A minibinder against dTDP-4-dehydrorhamnose 3,5-epimerase

The starting design was a 77-residue minibinder, one strand followed by three helices, modelled against dTDP-4-dehydrorhamnose 3,5-epimerase from a Marinimicrobia bacterium. All structures and outcomes here were predicted by computation and judged at the interface, not measured.

Target: MELKQIDGGIHIDERGTVSFVNDFQFDQVKRFYTVRNHRSPFIRAWHGHKKEGKYVTVVNGSAIIGAIKIENWDNPSENKDISKFVLSSTKPSILSIPSGYANGMMTLEKDTIIMVFSTSSLEESLKDDIRFDSKQWDIWEIKEK

Starting design: DDEEIFEFDATKFTKLLNEAKKAAQEGDKEKARELIEEIKEELAKQAAEKGLGEDFADLMKTILGFQLYQVLYQLDQ

Computed backbone of the complex, before any changes:
């Protein structure tokens, strides 16, 4: 697993629409969950995992997803490999986040639903949840031009 | 309550997904349809345990589309 955004598509015909990401394999997934925030923008960050990998997608709406490779878990300021992705239900994709990363999410639209497929069981994930302040790596500003 | 998080166990679901893909690869459309209905039932069961009801429809479509798009397309032919 590598940090990667996997692009998909939308099939539309008279019966409706199907959003798909064909290059994503479910074999390593032990659980999945959804996140919906009652207000937007809303930040959930930073969640570090030494063993858990995640596949993140947006089912409805849009979100910013942050990922940072953690090389020193005891000194967060030394970690500088920060990546930022924009995911939208209008262009289906899945973001693959390996173990050894911290992740963060900011929903951009009301009623945005984020779906996460995880390589850890809930029990395993609860023992592998290392938190950092959302402002530790402050990628959340939306620039207006 | 600014956020809602709903957790699903993927263990049985993953087995059913792999069986459905295999059935479709072998040309057994009826078995593939049966397995897809079992997937829907398993997801609906877990959703009902969480009180999700109709809010679950978009999640179902996303999971089926991501994993089984080609199978679903073939079965609709």
């Amino acid at each position: 697993m590598e940090l990667k955004q996997i692009d998909g598509g939308i099939h539309i015909d008279e019966r409706g629409t199907v959003s798909f990401v064909n290059d994503f394999q479910f074999d390593q997934v032990k659980r999945f969950y959804t996140v919906r925030n009652h207000r937007s923008p809303f930040i959930r960050a930073w969640h570090g995992h030494k063993k858990e990998g995640k596949y993140v997608t947006v089912v409805n709406g849009s979100a910013i997803i942050g990922a940072i490779k953690i090389e020193n878990w005891d000194n967060p300021s030394e970690n500088k490999d920060i990546s930022k992705f924009v995911l939208s239900s209008t262009k289906p994709s899945i973001l693959s986040i390996p173990s050894g990363y911290a992740n963060g999410m900011m929903t951009l639209e009301k009623d945005t639903i984020i779906m996460v497929f995880s390589t850890s069981s809930l029990e395993e994930s609860l023992k592998d949840d290392i938190r950092f302040d959302s402002k530790q790596w402050d990628i959340w500003e939306i620039k207006e031009k | 309550d600014d956020e809602e998080i709903f957790e699903f166990d993927a263990t049985k679901f993953t087995k059913l997904l792999n069986e459905a893909k295999k059935a479709a690869q072998e040309g057994d459309k009826e078995k593939a349809r049966e397995l897809i209905e079992e997937i829907k039932e398993e997801l609906a069961k877990q959703a009902a345990e969480k009180g999700l009801g109709e809010d679950f429809a978009d999640l179902m479509k996303t999971i089926l589309g991501f994993q089984l798009y080609q199978v679903l397309y073939q079965l609709d032919q």

The binder's strand ran alongside a target strand, with backbone hydrogen bonds from D2, E4, F6, F8 and A10 to the target's H38, R36, T34, F32 and K30, respectively. Binder residues D2, E3 and E7 formed salt bridges with target R39, R44 and R31. The helices covered a hydrophobic face that included target F26, F32, V59, M115 and F117. Each candidate was made from the best design so far, the incumbent, and compared with it.

L17R+L43R was predicted to bind far worse. Binder L17 had rested on target F26, and L43 on target F32. No reliable pose emerged, so the new contacts are unknown, but burying charges against aromatic rings in place of leucines was probably costly.

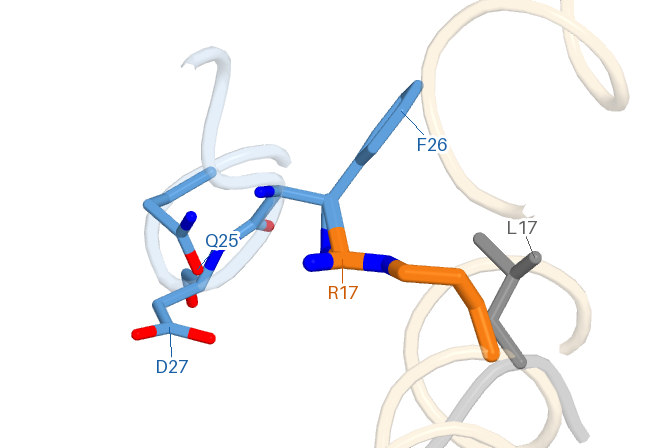
L17R near target Q25, F26 and D27, with the old side chain gray, the new one orange and target residues blue. In every panel, a dashed line is a polar contact in that particular model; the text counts only contacts that most of the models share.

E3D+E4D also scored far below the incumbent, with no trustworthy placement. Binder E3 had paired with target R44, while E4 had bonded to the backbone of target R36 and lain against H38. Aspartate keeps the charge but is shorter and less suited to strands, so the paired segment may have suffered.

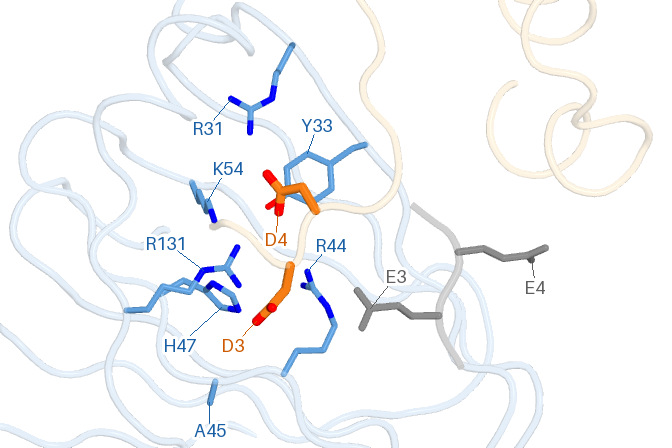
E3D+E4D laid onto the earlier pose, with target residues including Y33 and R44.

E3W+F8M came out behind in the prediction. Binder W3 traded the salt bridge for packing against target V35 and R44. M8 still touched target F32 but lost the backbone hydrogen bond that F8 had made. Elsewhere, binder D55 gained a salt bridge to target R36, while I5 lost target V35 and L43 lost target F32. Looser strand pairing and packing may have outweighed the gains.

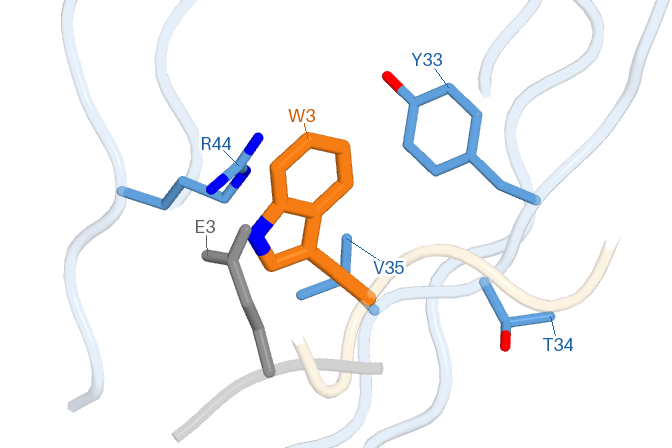
E3W near target Y33, V35 and R44, with the old binder laid onto the new pose.

With F6L+A10K, predicted affinity decreased sharply and the binder's position became uncertain. F6 had bonded to target T34 through its backbone, which leucine could in principle also do. The small A10 had nestled against target V29, K30, R31 and F32, so crowding by lysine is the likelier explanation, though neither mutation was tried alone.

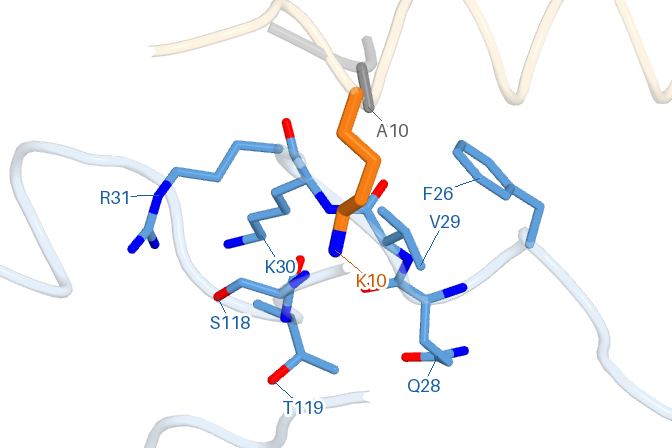
A10K laid onto the earlier pose, near target V29, K30 and R31.

D1F+F8Q was predicted to impair binding severely and gave no dependable complex. Binder D1 had only brushed target H38, whereas F8 had both packed on target F32 and bonded to its backbone. A polar amide is plausibly a poor substitute in that ring-to-ring contact.

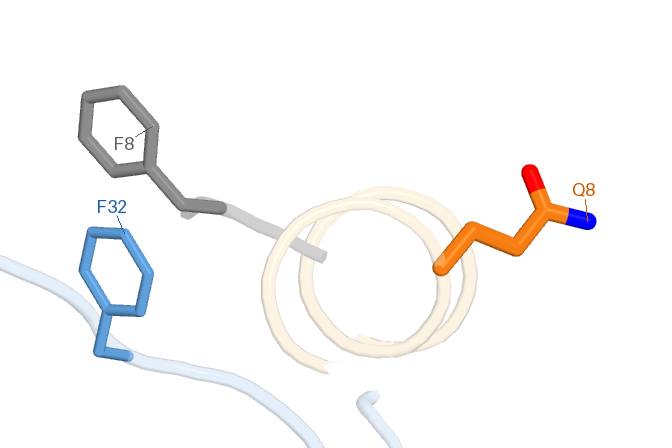
F8Q laid onto the earlier pose, beside target F32.

E3D+K61I fell far behind in the prediction, without a settled pose. Binder K61 had made no consistent target contact, and E3 had held the salt bridge to target R44. A second loss involving E3D casts suspicion on aspartate in this strand, although isoleucine could also have affected the binder's third helix.

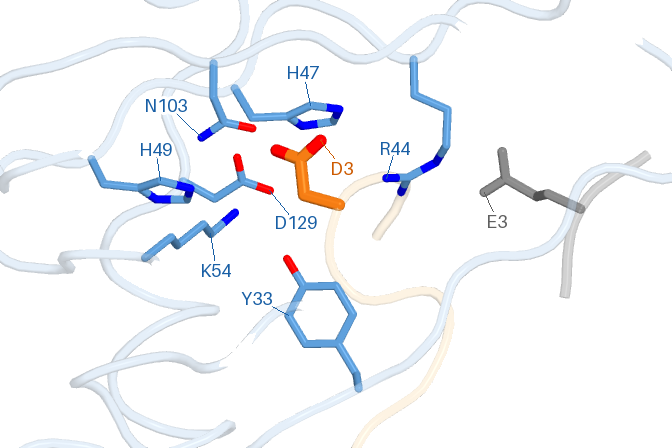
E3D laid onto the earlier pose, near target Y33, R44 and H47.

For D9T+Q70L, predicted binding was much worse, and the binder could not be placed with confidence. Its D9 had merely grazed target K30, and Q70 had grazed target N22. Such marginal contacts do not explain so large a drop.

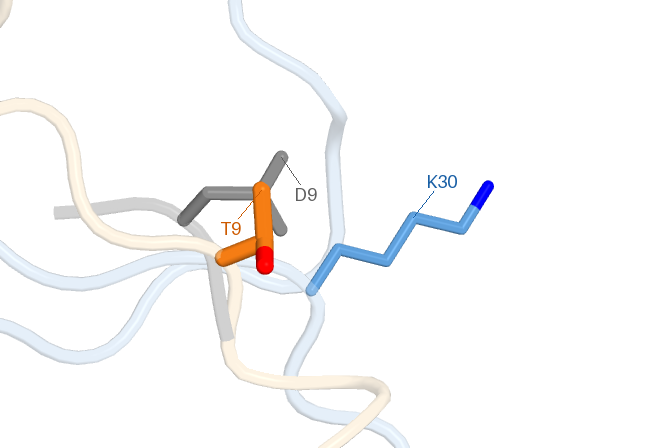
D9T beside target K30.

D55G+G65Q scored far below the incumbent and left the pose unresolved. Both sites lay in the binder's third helix, where D55 had no lasting target contact and G65 skimmed the target from V18 to N22. The new glycine may have weakened the helix, or glutamine may have been too polar for the surface around target V18.

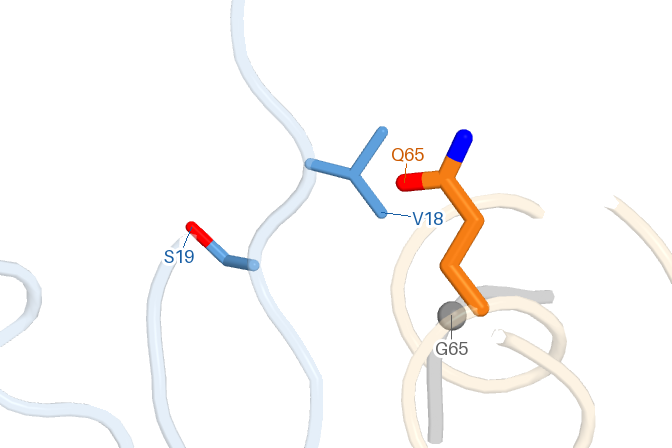
G65Q near target V18 and S19.

I5V+E7D brought a large decrease in predicted affinity, with no credible docking. Binder I5 had packed against target Y33 and V35, while E7 had paired with target R31 and touched Y33 and L122. Each mutation preserved the chemistry but removed a carbon, suggesting that reach matters on this face of the strand.

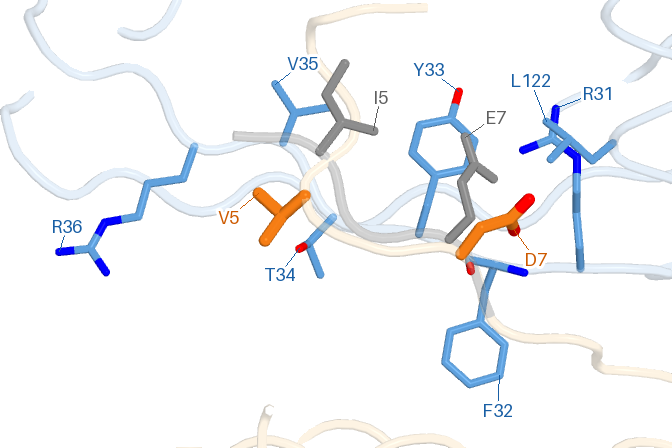
I5V+E7D with target residues including R31, Y33, V35 and L122.

F13W+N18E was predicted to bind far worse, and its placement was unreliable. In the binder's first helix, F13 had contacted target F26 and F32, and N18 had lain just within reach of target D27. Tryptophan may have overfilled the space by the two rings, and glutamate may have been repelled by the aspartate.

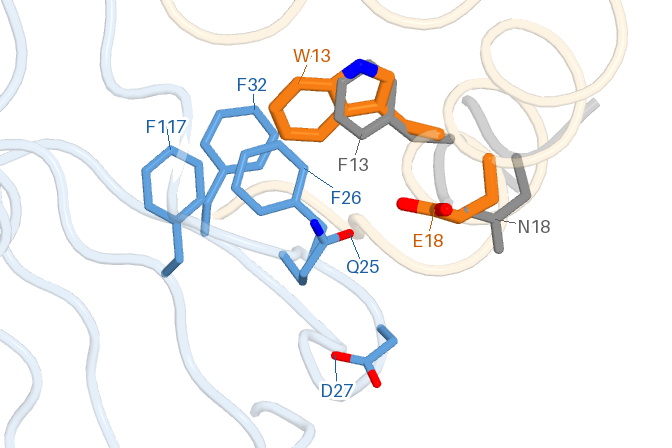
F13W+N18E near target F26, D27 and F32.

F8Y+L59W came out far behind, again without a convincing predicted complex. Binder F8 had sat on target F32, and L59 against target T34, V59 and M115. A hydroxyl at the first site and a bulky indole at the second could each have disturbed close hydrophobic packing.

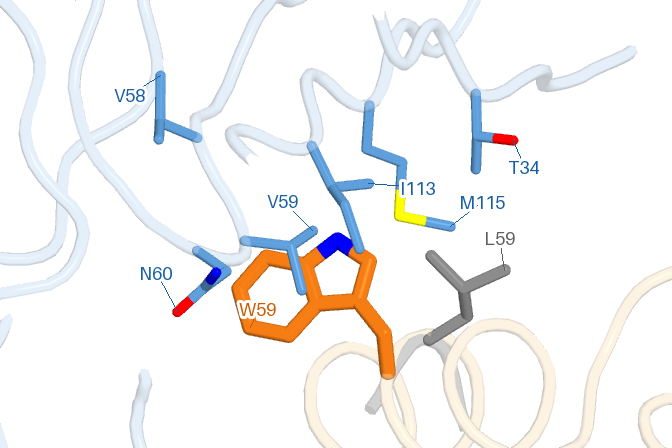
L59W laid onto the earlier pose, near target T34, V59 and M115.

L17W+L59R was predicted to impair binding. Binder W17 kept leucine's contact with target F26, but R59 gave up target T34, V59 and M115 and only skirted N60 and I113. Along the same helix, T62 lost target V59, I63 lost target F32 and F66 lost target F20. The charged side chain seems to have left the hydrophobic patch and loosened its neighbours' packing.

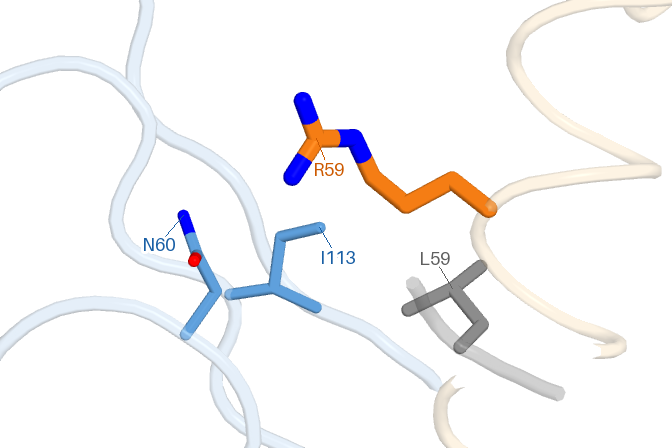
L59R near target N60 and I113, with the old binder laid onto the new pose.

A10Q+L59M scored far below the incumbent and yielded no pose worth interpreting. Methionine is a fairly mild replacement for binder L59 on the patch around target M115. Glutamine, like lysine earlier, put a long side chain where A10 had fitted against target V29 to F32, so crowding is again a reasonable guess.

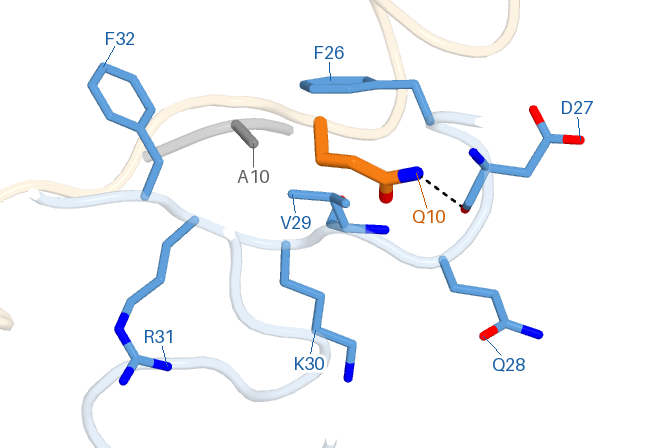
A10Q with target residues including V29, K30, R31 and F32.

With E4R+L43R, predicted affinity fell steeply and no clear binding mode appeared. Binder E4 had lain by target R36 and H38, where a positive charge might be repelled. L43R once more replaced a hydrophobic contact with target F32 by a charge, and either mutation could account for the loss.

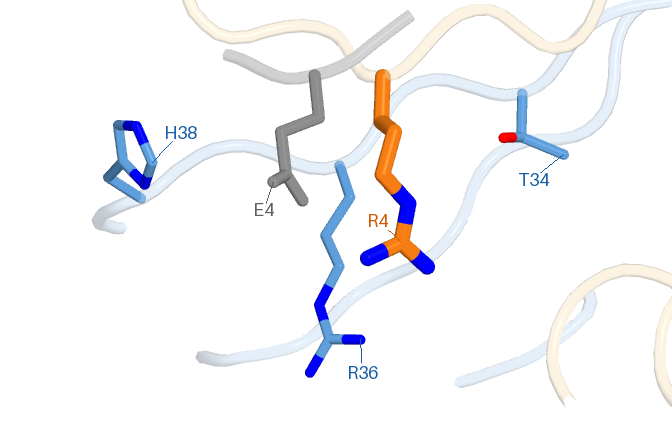
E4R near target T34, R36 and H38.

F6H+G65Y came out ahead in the prediction and became the incumbent. Binder H6 retained the backbone hydrogen bond to target T34. Y65 packed against target V18, where glycine had made only glancing contact. Binder E4 lost its contact with target H38, and I5 lost target Y33. The aromatic ring on a hydrophobic valine is a plausible source of the gain, as is removing glycine from a helix, but histidine's share cannot be separated.

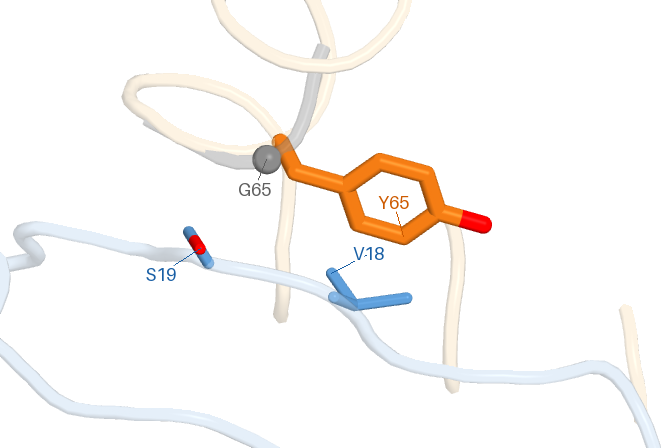
G65Y near target V18 and S19.

E3I+F13M was predicted to bind better than the new incumbent and replaced it, carrying F6H+G65Y forward. Binder I3 kept the contact E3 now made with target F42 and dropped the salt bridge to R44, so that ion pair was evidently dispensable in this design. Isoleucine favors strands and suits an aromatic neighbour, which may explain the contrast with aspartate. Binder F13 had by then touched only target F26, whereas the flexible M13 reached both F26 and F32. Binder F56 and F66 gained contacts with target F32 and F117, respectively, while A10 lost its packing on target V29 and F32, and Q67 its packing on target F24. Either mutation may have driven the improvement.

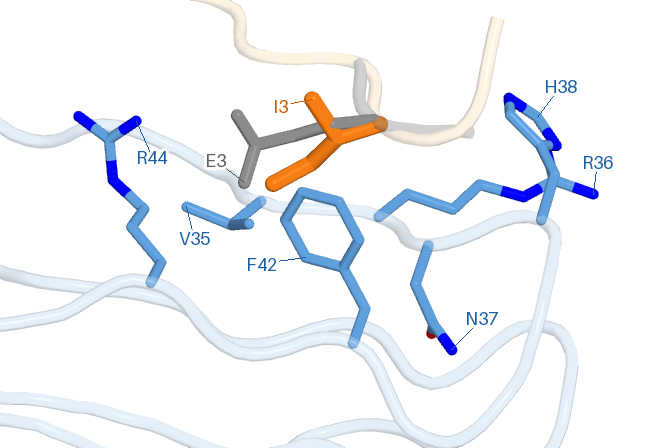
E3I with target residues including V35, F42 and R44.

That candidate, E3I+F6H+F13M+G65Y relative to the start, was the best overall. It scored far above the starting design, with a confidently predicted interface.

Final design: DDIEIHEFDATKMTKLLNEAKKAAQEGDKEKARELIEEIKEELAKQAAEKGLGEDFADLMKTILYFQLYQVLYQLDQ

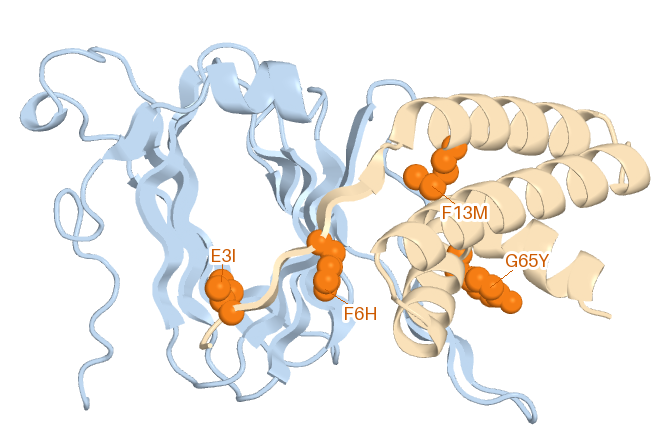
The final complex, with the target pale blue, the binder pale orange and the mutated side chains as orange spheres.

For this target, the predictions favor a binder strand that pairs with the backbone from target K30 to H38, backed by helices that cover the hydrophobic face. Along the strand, the best design used isoleucine at 3 against target F42, isoleucine at 5 against V35, phenylalanine at 8 against F32, a small residue at 10, and acids at 2 and 7 for target R39 and R31. Position 6 bonded through its backbone and accepted histidine.

In the helices, the predictions favor methionine at 13, leucines at 17 and 43 on target F26 and F32, leucine at 59 on target V59 and M115, and tyrosine at 65 on target V18. Binder I63, F66 and Y69 also carried much of the modelled packing, though they were never varied. Charges on the hydrophobic patches, long side chains at 10, tryptophan at 13 or 59, and shortened side chains along the strand all accompanied predicted losses. Because every mutation came with a partner, these preferences remain inferences.